The starting design is a 93-residue minibinder that lays its four-stranded sheet against a Streptomyces killer toxin-like beta/gamma crystallin domain-containing protein from Catellatospora coxensis. Every structure and binding effect described here is inferred by computation, and none is measured.

Target, possibly one domain of the protein: MGRRTSWYRSLRMTGVALAAAAVAATVVPAPAHATYVVHCETKASQIHATAGSWCFAGTGSIPVNIPQTSLVLAGDRNLLVEFSDGSSVKVNAWAIRSVCVQIFNSCVPRNTVRITRS

Starting binder: MLKLKDIYYYKDEENDEIVLVAQFTFKPDKKLPEVLIEIIYYNDGKIKYFRITYLPPNPELGNYDKEIKKEALKFLEKVEDDFKEKVEELKKQ

Computed backbone of the complex, before any changes:
């Protein structure tokens, strides 16, 4: 493998520059800010479950029904994941977290019922 | 054959560990569509292990698990030194 230059992108994830609000940002009408399901691409939040993985983009809160969630990757936004048992976890941007409950050396996954990207 | 698409570094904040997340495209055969495969390589300081995820899930890809695992190990061998260096860099931050 030749050296992949994409790894410097990882370093830039931790140093996100604060962009000044630009007048051009108000030119294009945008849909209401909301979190939505996308193809699993590099910057998306990822919810990994037994039946598969679901990926999300945008900002905001969305109710979901993802049984047996075991692993969460936040992607480019902070992520709040809420489970059916009333518990939740916060995952910082570009962080990965196991969301299993450990019982007798077993990962017992939880059911995700809402995620919030911010 | 796995073709590398992207590499990202994630932080496992609970274990204070850096993990490598690599995305590949994979074309299993002419009849099946090209799919995205994500491999998460964990570095616990001794032995690395990895988790393979099909994005989206596809039960027919189970027939290729052995081939994909073999390719995943080959990729880890190629990037291991760079991965270790990146972990050391990120720990200093």
């Amino acid at each position: 493998m030749g050296r992949r230059t994409s790894w410097y992108r990882s370093l830039r994830m931790t140093g996100v520059a604060l962009a000044a609000a630009a007048v051009a940002a108000t030119v294009v009408p945008a849909p209401a800010h909301a979190t939505y399901v996308v193809h699993c691409e590099t910057k998306a939040s990822q919810i990994h479950a037994t039946a598969g993985s679901w990926c999300f983009a945008g900002t905001g809160s969305i109710p979901v029904n993802i049984p047996q969630t075991s692993l969460v990757l936040a992607g480019d936004r902070n992520l709040l994941v809420e489970f059916s048992d009333g518990s939740s976890v916060k995952v910082n941007a570009w962080a990965i977290r196991s969301v299993c409950v450990q019982i007798f050396n077993s990962c017992v996954p939880r059911n995700t019922v809402r995620i919030t990207r911010s | 054959m796995l073709k590398l698409k992207d590499i990202y570094y994630y932080k496992d904040e609970e274990n204070d560990e850096i993990v490598l997340v690599a995305q590949f495209t994979f074309k299993p055969d002419k009849k099946l569509p090209e799919v995205l495969i994500e491999i998460i390589y964990y570095n616990d300081g001794k032995i690395k292990y990895f988790r393979i995820t099909y994005l989206p899930p596809n039960p027919e890809l189970g027939n290729y698990d052995k081939e994909i695992k073999k390719e995943a190990l080959k990729f880890l061998e190629k990037v291991e030194d760079d991965f270790k260096e990146k972990v050391e860099e990120l720990k200093k931050q």

The binder's first strand pairs with the target through backbone hydrogen bonds from Lys11 to target Trp94 and Ile96. Binder Tyr10, Val19, Val21 and Ile40 cover a hydrophobic patch around target Leu73 and Ile96, while Asp6, Tyr8 and Gln23 meet target Thr42. Each variant is compared with the baseline, the best design so far.

Q: Do the binder replacements Asp16Asn and Asp44Ser compromise recognition of the target?

A: No, predicted recognition improves, and this variant becomes the baseline. Neither position touches the target steadily, before or after. The pose shifts: binder Tyr10 gains a hydrogen bond to the backbone of target Thr42, Gln23 reaches target Glu41, and Arg51 leaves target Leu71. Removing two negative charges may help indirectly.

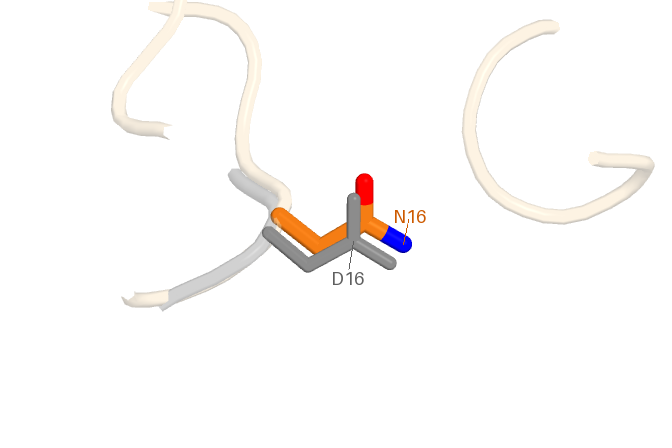
Binder Asp16Asn, with the old side chain gray and the new one orange; target residues, blue in these close-ups, are too distant to appear. Each close-up shows one of several predicted models, with close polar atoms joined by dashes; a bond that most other predictions lack is treated as absent in the text.

Q: Is it true, as my colleague thinks, that the Lys5Ser and Leu55Tyr variant binds more poorly than the baseline?

A: Yes, the prediction agrees with your colleague. Ser5 loses lysine's marginal contact with target Glu41. Tyr55 keeps leucine's contact with target Cys40, adds Ser53 and hydrogen-bonds to His48, but binder Pro57 leaves target Gly52. The larger ring may displace its own loop.

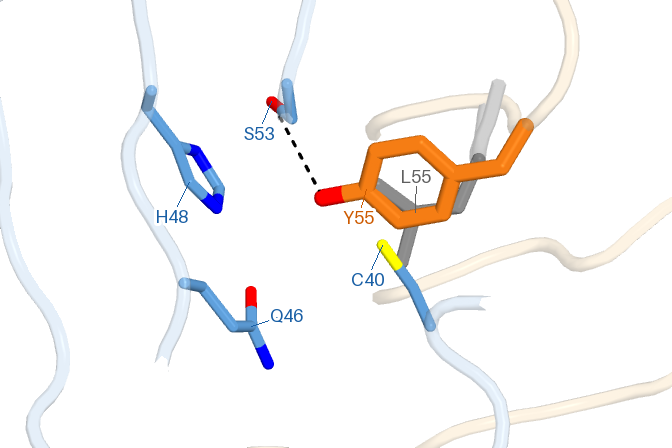
Binder Leu55Tyr with target Cys40, Gln46, His48 and Ser53.

Q: So if I introduce Tyr10Ile and Glu14Trp, does binding go down?

A: Yes, predicted binding drops sharply, and no reliable pose emerges. In the baseline, Tyr10 lies against target Leu73, Gly75, Trp94, Ala95 and Ile96 and hydrogen-bonds to the backbone of Thr42 and Gly75. Glu14 forms a salt bridge with target Arg97. Isoleucine lacks tyrosine's reach and tryptophan lacks the charge, so either could be responsible.

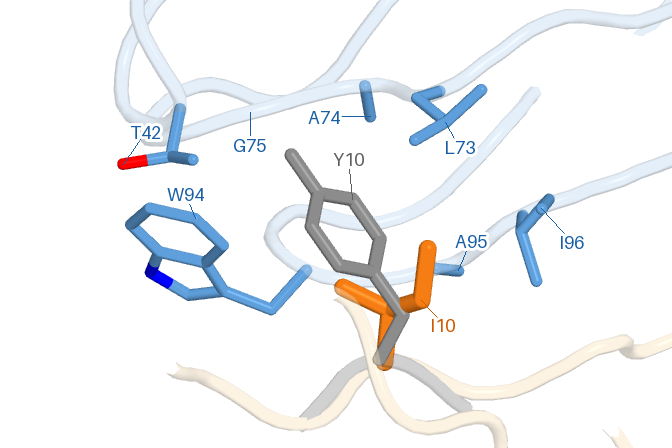
Binder Tyr10Ile, laid onto the earlier pose, with target Thr42, Leu73, Gly75, Trp94 and Ile96 among the residues drawn.

Q: Do Tyr8Ala and Lys11Arg compromise recognition?

A: No, recognition is predicted to improve, and both replacements enter the baseline. Tyr8 touched target Thr42, Lys43 and Trp94, whereas Ala8 touches only Thr42. Arg11 keeps the backbone pairing. Binder Asp6 gains a hydrogen bond and packing with target Thr42, though Ile40 leaves target Leu73. A smaller residue may let the strand settle, but neither replacement is tested alone.

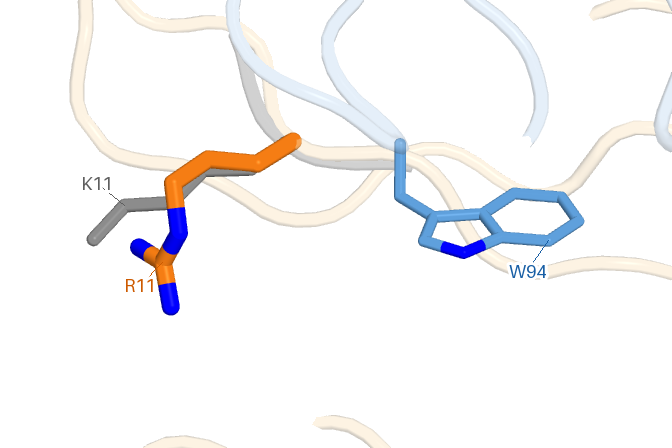
Binder Lys11Arg beside target Trp94.

Q: My colleague expects the Glu14Asn and Tyr49Phe variant to bind more poorly. Is that so?

A: No, predicted binding is comparable, and the baseline stays. Glu14 only grazes target Ser98 in this baseline, while Asn14 rests against Arg97 and Ser98 and hydrogen-bonds to the latter's backbone. Binder Glu13 trades packing on target Asn92 for contacts with Val91 and Ile96. Position 49 stays off the interface.

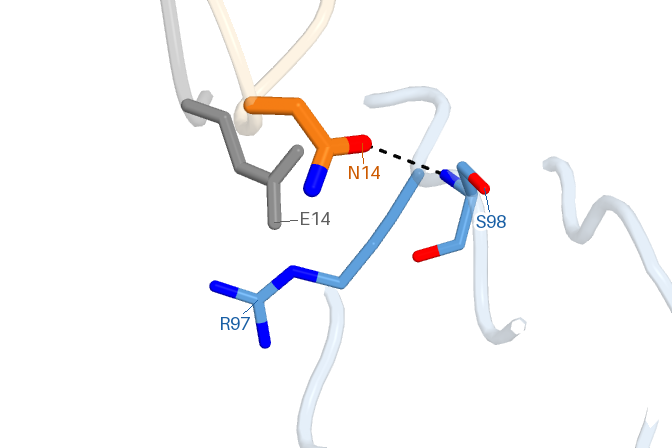
Binder Glu14Asn with target Arg97 and Ser98.

Q: If I introduce Tyr9Leu and Tyr10Ile, does binding go down?

A: Yes, it falls steeply in the prediction, again without a trustworthy pose. Tyr9 only brushed target Trp94, while Tyr10 filled the hydrophobic patch. Two such results with different partners point toward Ile10 as the likely problem.

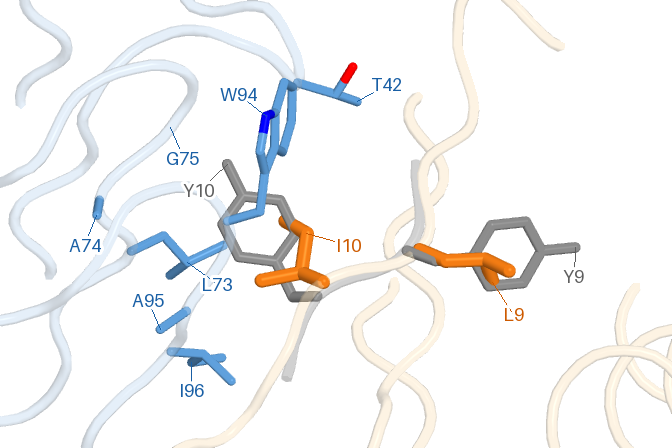
Binder Tyr10Ile and Tyr9Leu, laid onto the earlier pose, with target residues including Leu73, Trp94 and Ile96.

Q: Do Tyr10Trp and Asp12Ala compromise recognition?

A: Yes, predicted recognition is severely compromised, and the binder finds no convincing placement. Asp12 had only a faint contact with target Ile96. Tryptophan is aromatic like tyrosine, but its wider ring may not fit between target Leu73 and Trp94. A contribution from Ala12 cannot be excluded.

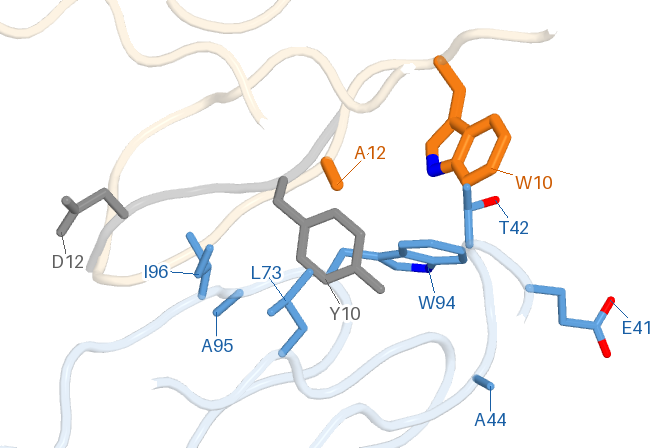
Binder Tyr10Trp and Asp12Ala, laid onto the earlier pose, with target residues including Thr42, Leu73 and Trp94.

Q: Does the Tyr9Glu and Tyr10Val variant bind more poorly, as my colleague believes?

A: Yes, it is computed to bind more weakly. Val10 still touches target Trp94, Ala95 and Ile96, but loses Leu73, Gly75 and both hydrogen bonds, probably because it is too short. Glu9 skims target Trp7 and Trp94, and binder Glu38 gains a hydrogen bond to target His48. The contacts do not explain why valine keeps a pose when isoleucine does not.

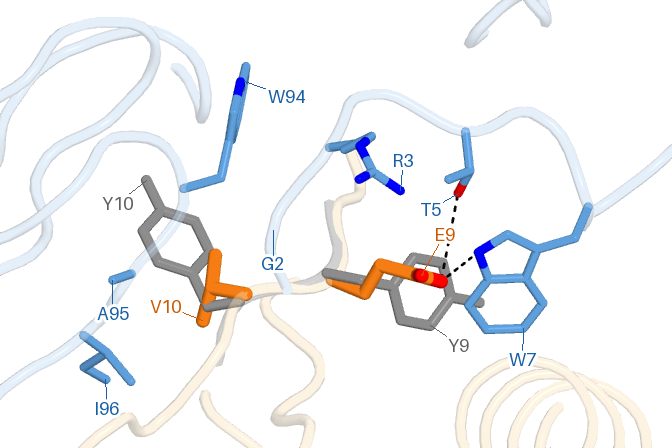
Binder Tyr10Val and Tyr9Glu, with the old binder laid onto the new pose, near target residues including Trp7, Trp94 and Ile96.

Q: So if I introduce Asn43Glu and Tyr49Phe, does binding go down?

A: No, predicted binding goes up, and this becomes the baseline. Neither position contacts the target steadily in either form. Elsewhere, binder Glu38 hydrogen-bonds to target His48 and Phe50 settles against target His48 and Leu71, while Leu55 leaves target Cys40. The effect appears indirect. Phe49 brought no gain alongside Asn14, which hints at a role for Glu43 without isolating it.

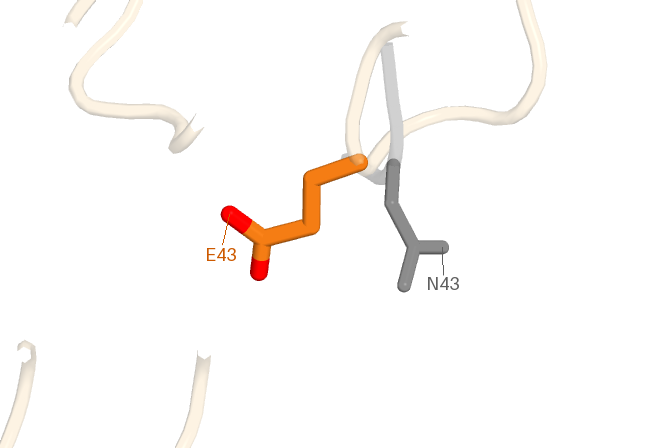
Binder Asn43Glu, with no target residue near enough to draw.

Q: Do Ile7Ala and Arg11Gly compromise recognition?

A: Yes, predicted recognition suffers greatly. Position 7 still grazes target Thr42, and Gly11 keeps the backbone bonds to target Trp94 and Ile96. Binder Asp6 adds a bond to the Thr42 backbone, and Leu36 leaves target Cys40. These small changes hardly explain the loss. Flexible glycine may loosen the strand, or alanine may weaken the binder's own packing.

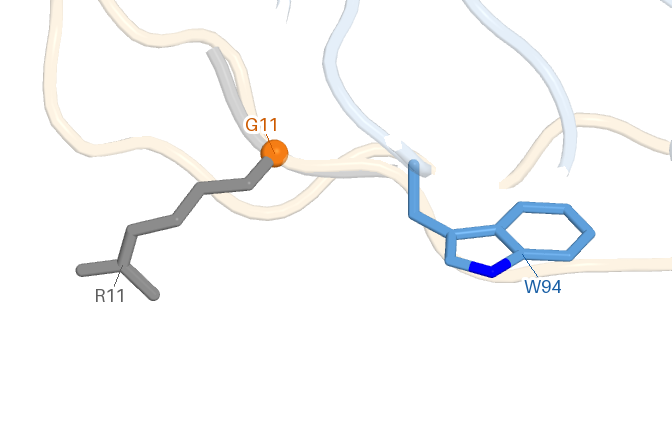
Binder Arg11Gly beside target Trp94.

Q: My colleague thinks the Phe50Lys and Arg51His variant binds more poorly. What is your opinion?

A: The prediction supports your colleague. Phe50 lay against target His48 and Leu71, whereas Lys50 makes no lasting contact, and binder Ile52 also leaves target Cys40. Position 51 is out of contact in both designs. A flat, nonpolar ring probably suits this surface better than a charged chain.

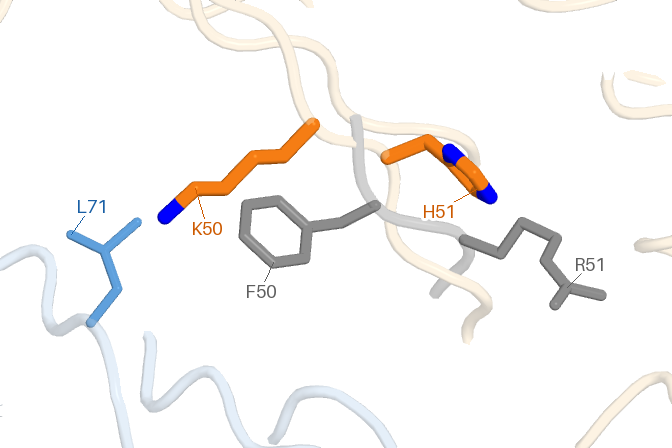
Binder Phe50Lys and Arg51His near target Leu71, with the old binder laid onto the new pose.

Q: If I introduce Val21Ile and Leu36Ile, does binding go down?

A: No, it is expected to hold steady, so the baseline stands. Ile21 meets target Leu73 as valine did, preserving the hydrophobic match. Ile36 gives up leucine's contact with target Cys40 at no evident net cost.

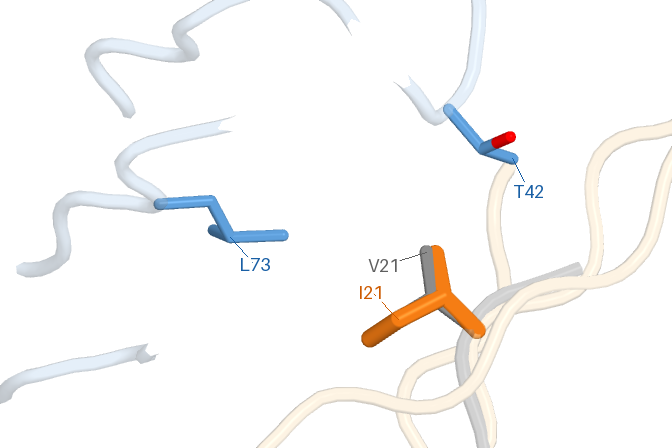
Binder Val21Ile near target Thr42 and Leu73, with the old binder laid onto the new pose.

Q: Do Ile7Leu and Val21His compromise recognition?

A: Yes, modelled recognition is far poorer. His21 keeps target Leu73 and adds Thr42, while Leu7, like isoleucine, scarcely reaches Thr42. Burying a polar ring where valine and isoleucine both fit may be costly. However, both variants that replace Ile7 fare very poorly, so that position may also matter.

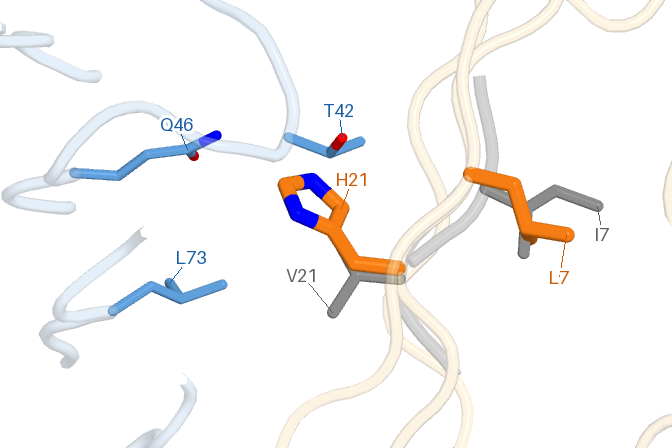
Binder Val21His and Ile7Leu with target Thr42, Gln46 and Leu73.

Q: Is my colleague right that the Asp6Gln and Glu13Ile variant binds more poorly?

A: Yes, its predicted binding is weaker. Gln6 still hydrogen-bonds to target Thr42, though it loses aspartate's packing there. Glu13 bonded to target Asn92 and lay against Asn92 and Ala95, but Ile13 only brushes Ala95 and Ile96. Binder Glu14 also loses its packing against target Arg97. This edge of the site seems to prefer a polar partner.

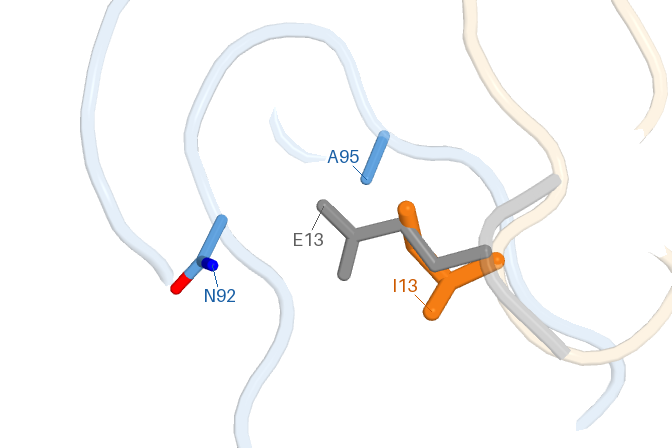
Binder Glu13Ile with target Asn92 and Ala95.

Q: So if I introduce Tyr10Met and Arg11Lys, does binding go down?

A: No, predicted binding stays about level, and the baseline is kept. Met10 lacks tyrosine's hydrogen bonds but touches target Thr42, Leu73 and Trp94. Lys11 preserves the strand pairing, and binder Asp6 adds a bond to the backbone of target Thr42. Methionine's long, flexible chain suggests that reach and fit matter more here than the hydroxyl.

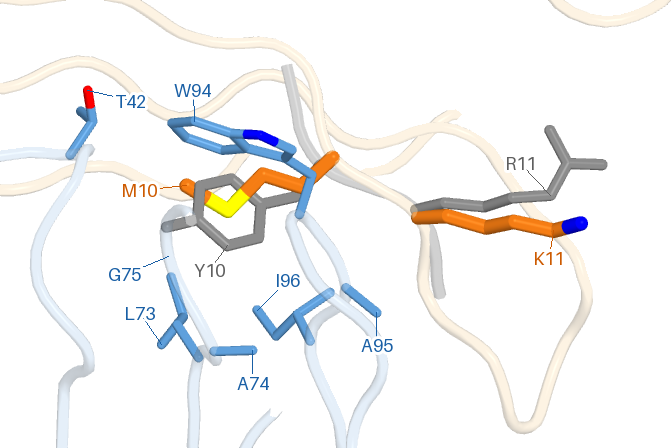
Binder Tyr10Met and Arg11Lys with target residues including Thr42, Leu73, Trp94 and Ile96.

Q: Do Glu13Asp and Glu14Gln compromise recognition?

A: No, predicted recognition is essentially unaffected, and neither replacement is adopted. Asp13 loses target Asn92 and Ala95 but forms a salt bridge with Arg97. Gln14 still touches Arg97, without glutamate's salt bridge. The charge pairing moves to the neighboring residue, which plausibly offsets the losses.

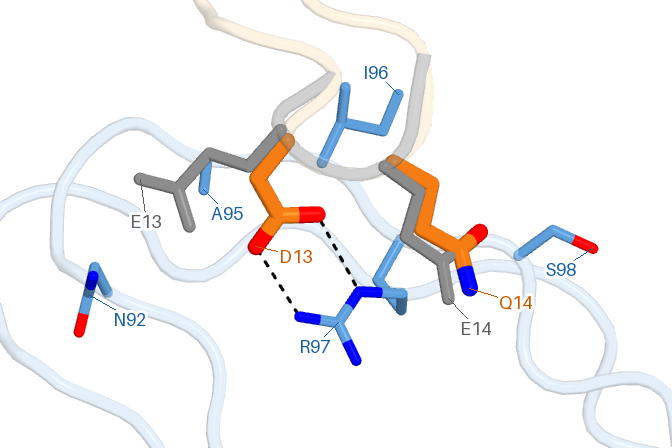
Binder Glu13Asp and Glu14Gln with target Asn92, Ala95, Ile96, Arg97 and Ser98.

The best design overall carries Tyr8Ala, Lys11Arg, Asp16Asn, Asn43Glu, Asp44Ser and Tyr49Phe. It is predicted to bind far better than the start, with a confidently modelled interface.

Final binder: MLKLKDIAYYRDEENNEIVLVAQFTFKPDKKLPEVLIEIIYYESGKIKFFRITYLPPNPELGNYDKEIKKEALKFLEKVEDDFKEKVEELKKQ

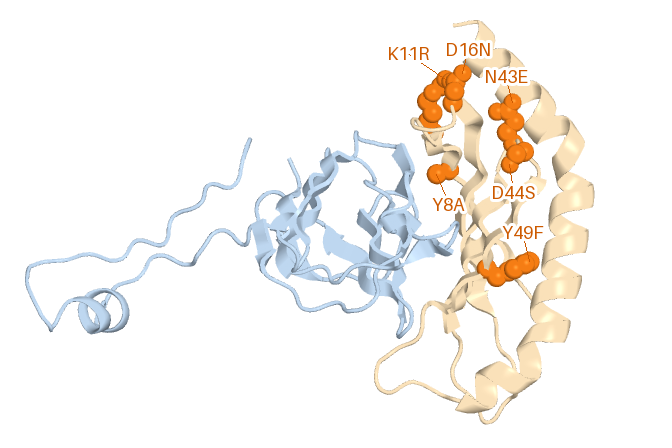
The final complex, with the target pale blue, the binder pale orange and side chains that differ from the start as orange spheres.

Against this target, the predictions favor a binder strand that pairs with target Trp94 and Ile96, with arginine or lysine at binder position 11. Position 10 needs a side chain that reaches across target Leu73 and Trp94, either tyrosine or methionine. Valine or isoleucine suits position 21, within a hydrophobic group that includes Val19 and Ile40, and Phe50 covers target His48 and Leu71. Around this center, the favored design has small Ala8 and hydrogen-bonding Asp6 at target Thr42, Glu38 at target Gln46 and His48, and an acidic residue at 13 or 14 facing target Arg97.

Because replacements come in pairs, the cautions are inferences. The predictions argue against isoleucine, valine or tryptophan at binder position 10, glycine at 11, isoleucine at 13, histidine at 21, lysine at 50 and disturbing Ile7. They do not consistently reward added contacts, and they suggest that positions away from the interface can influence how the binder sits.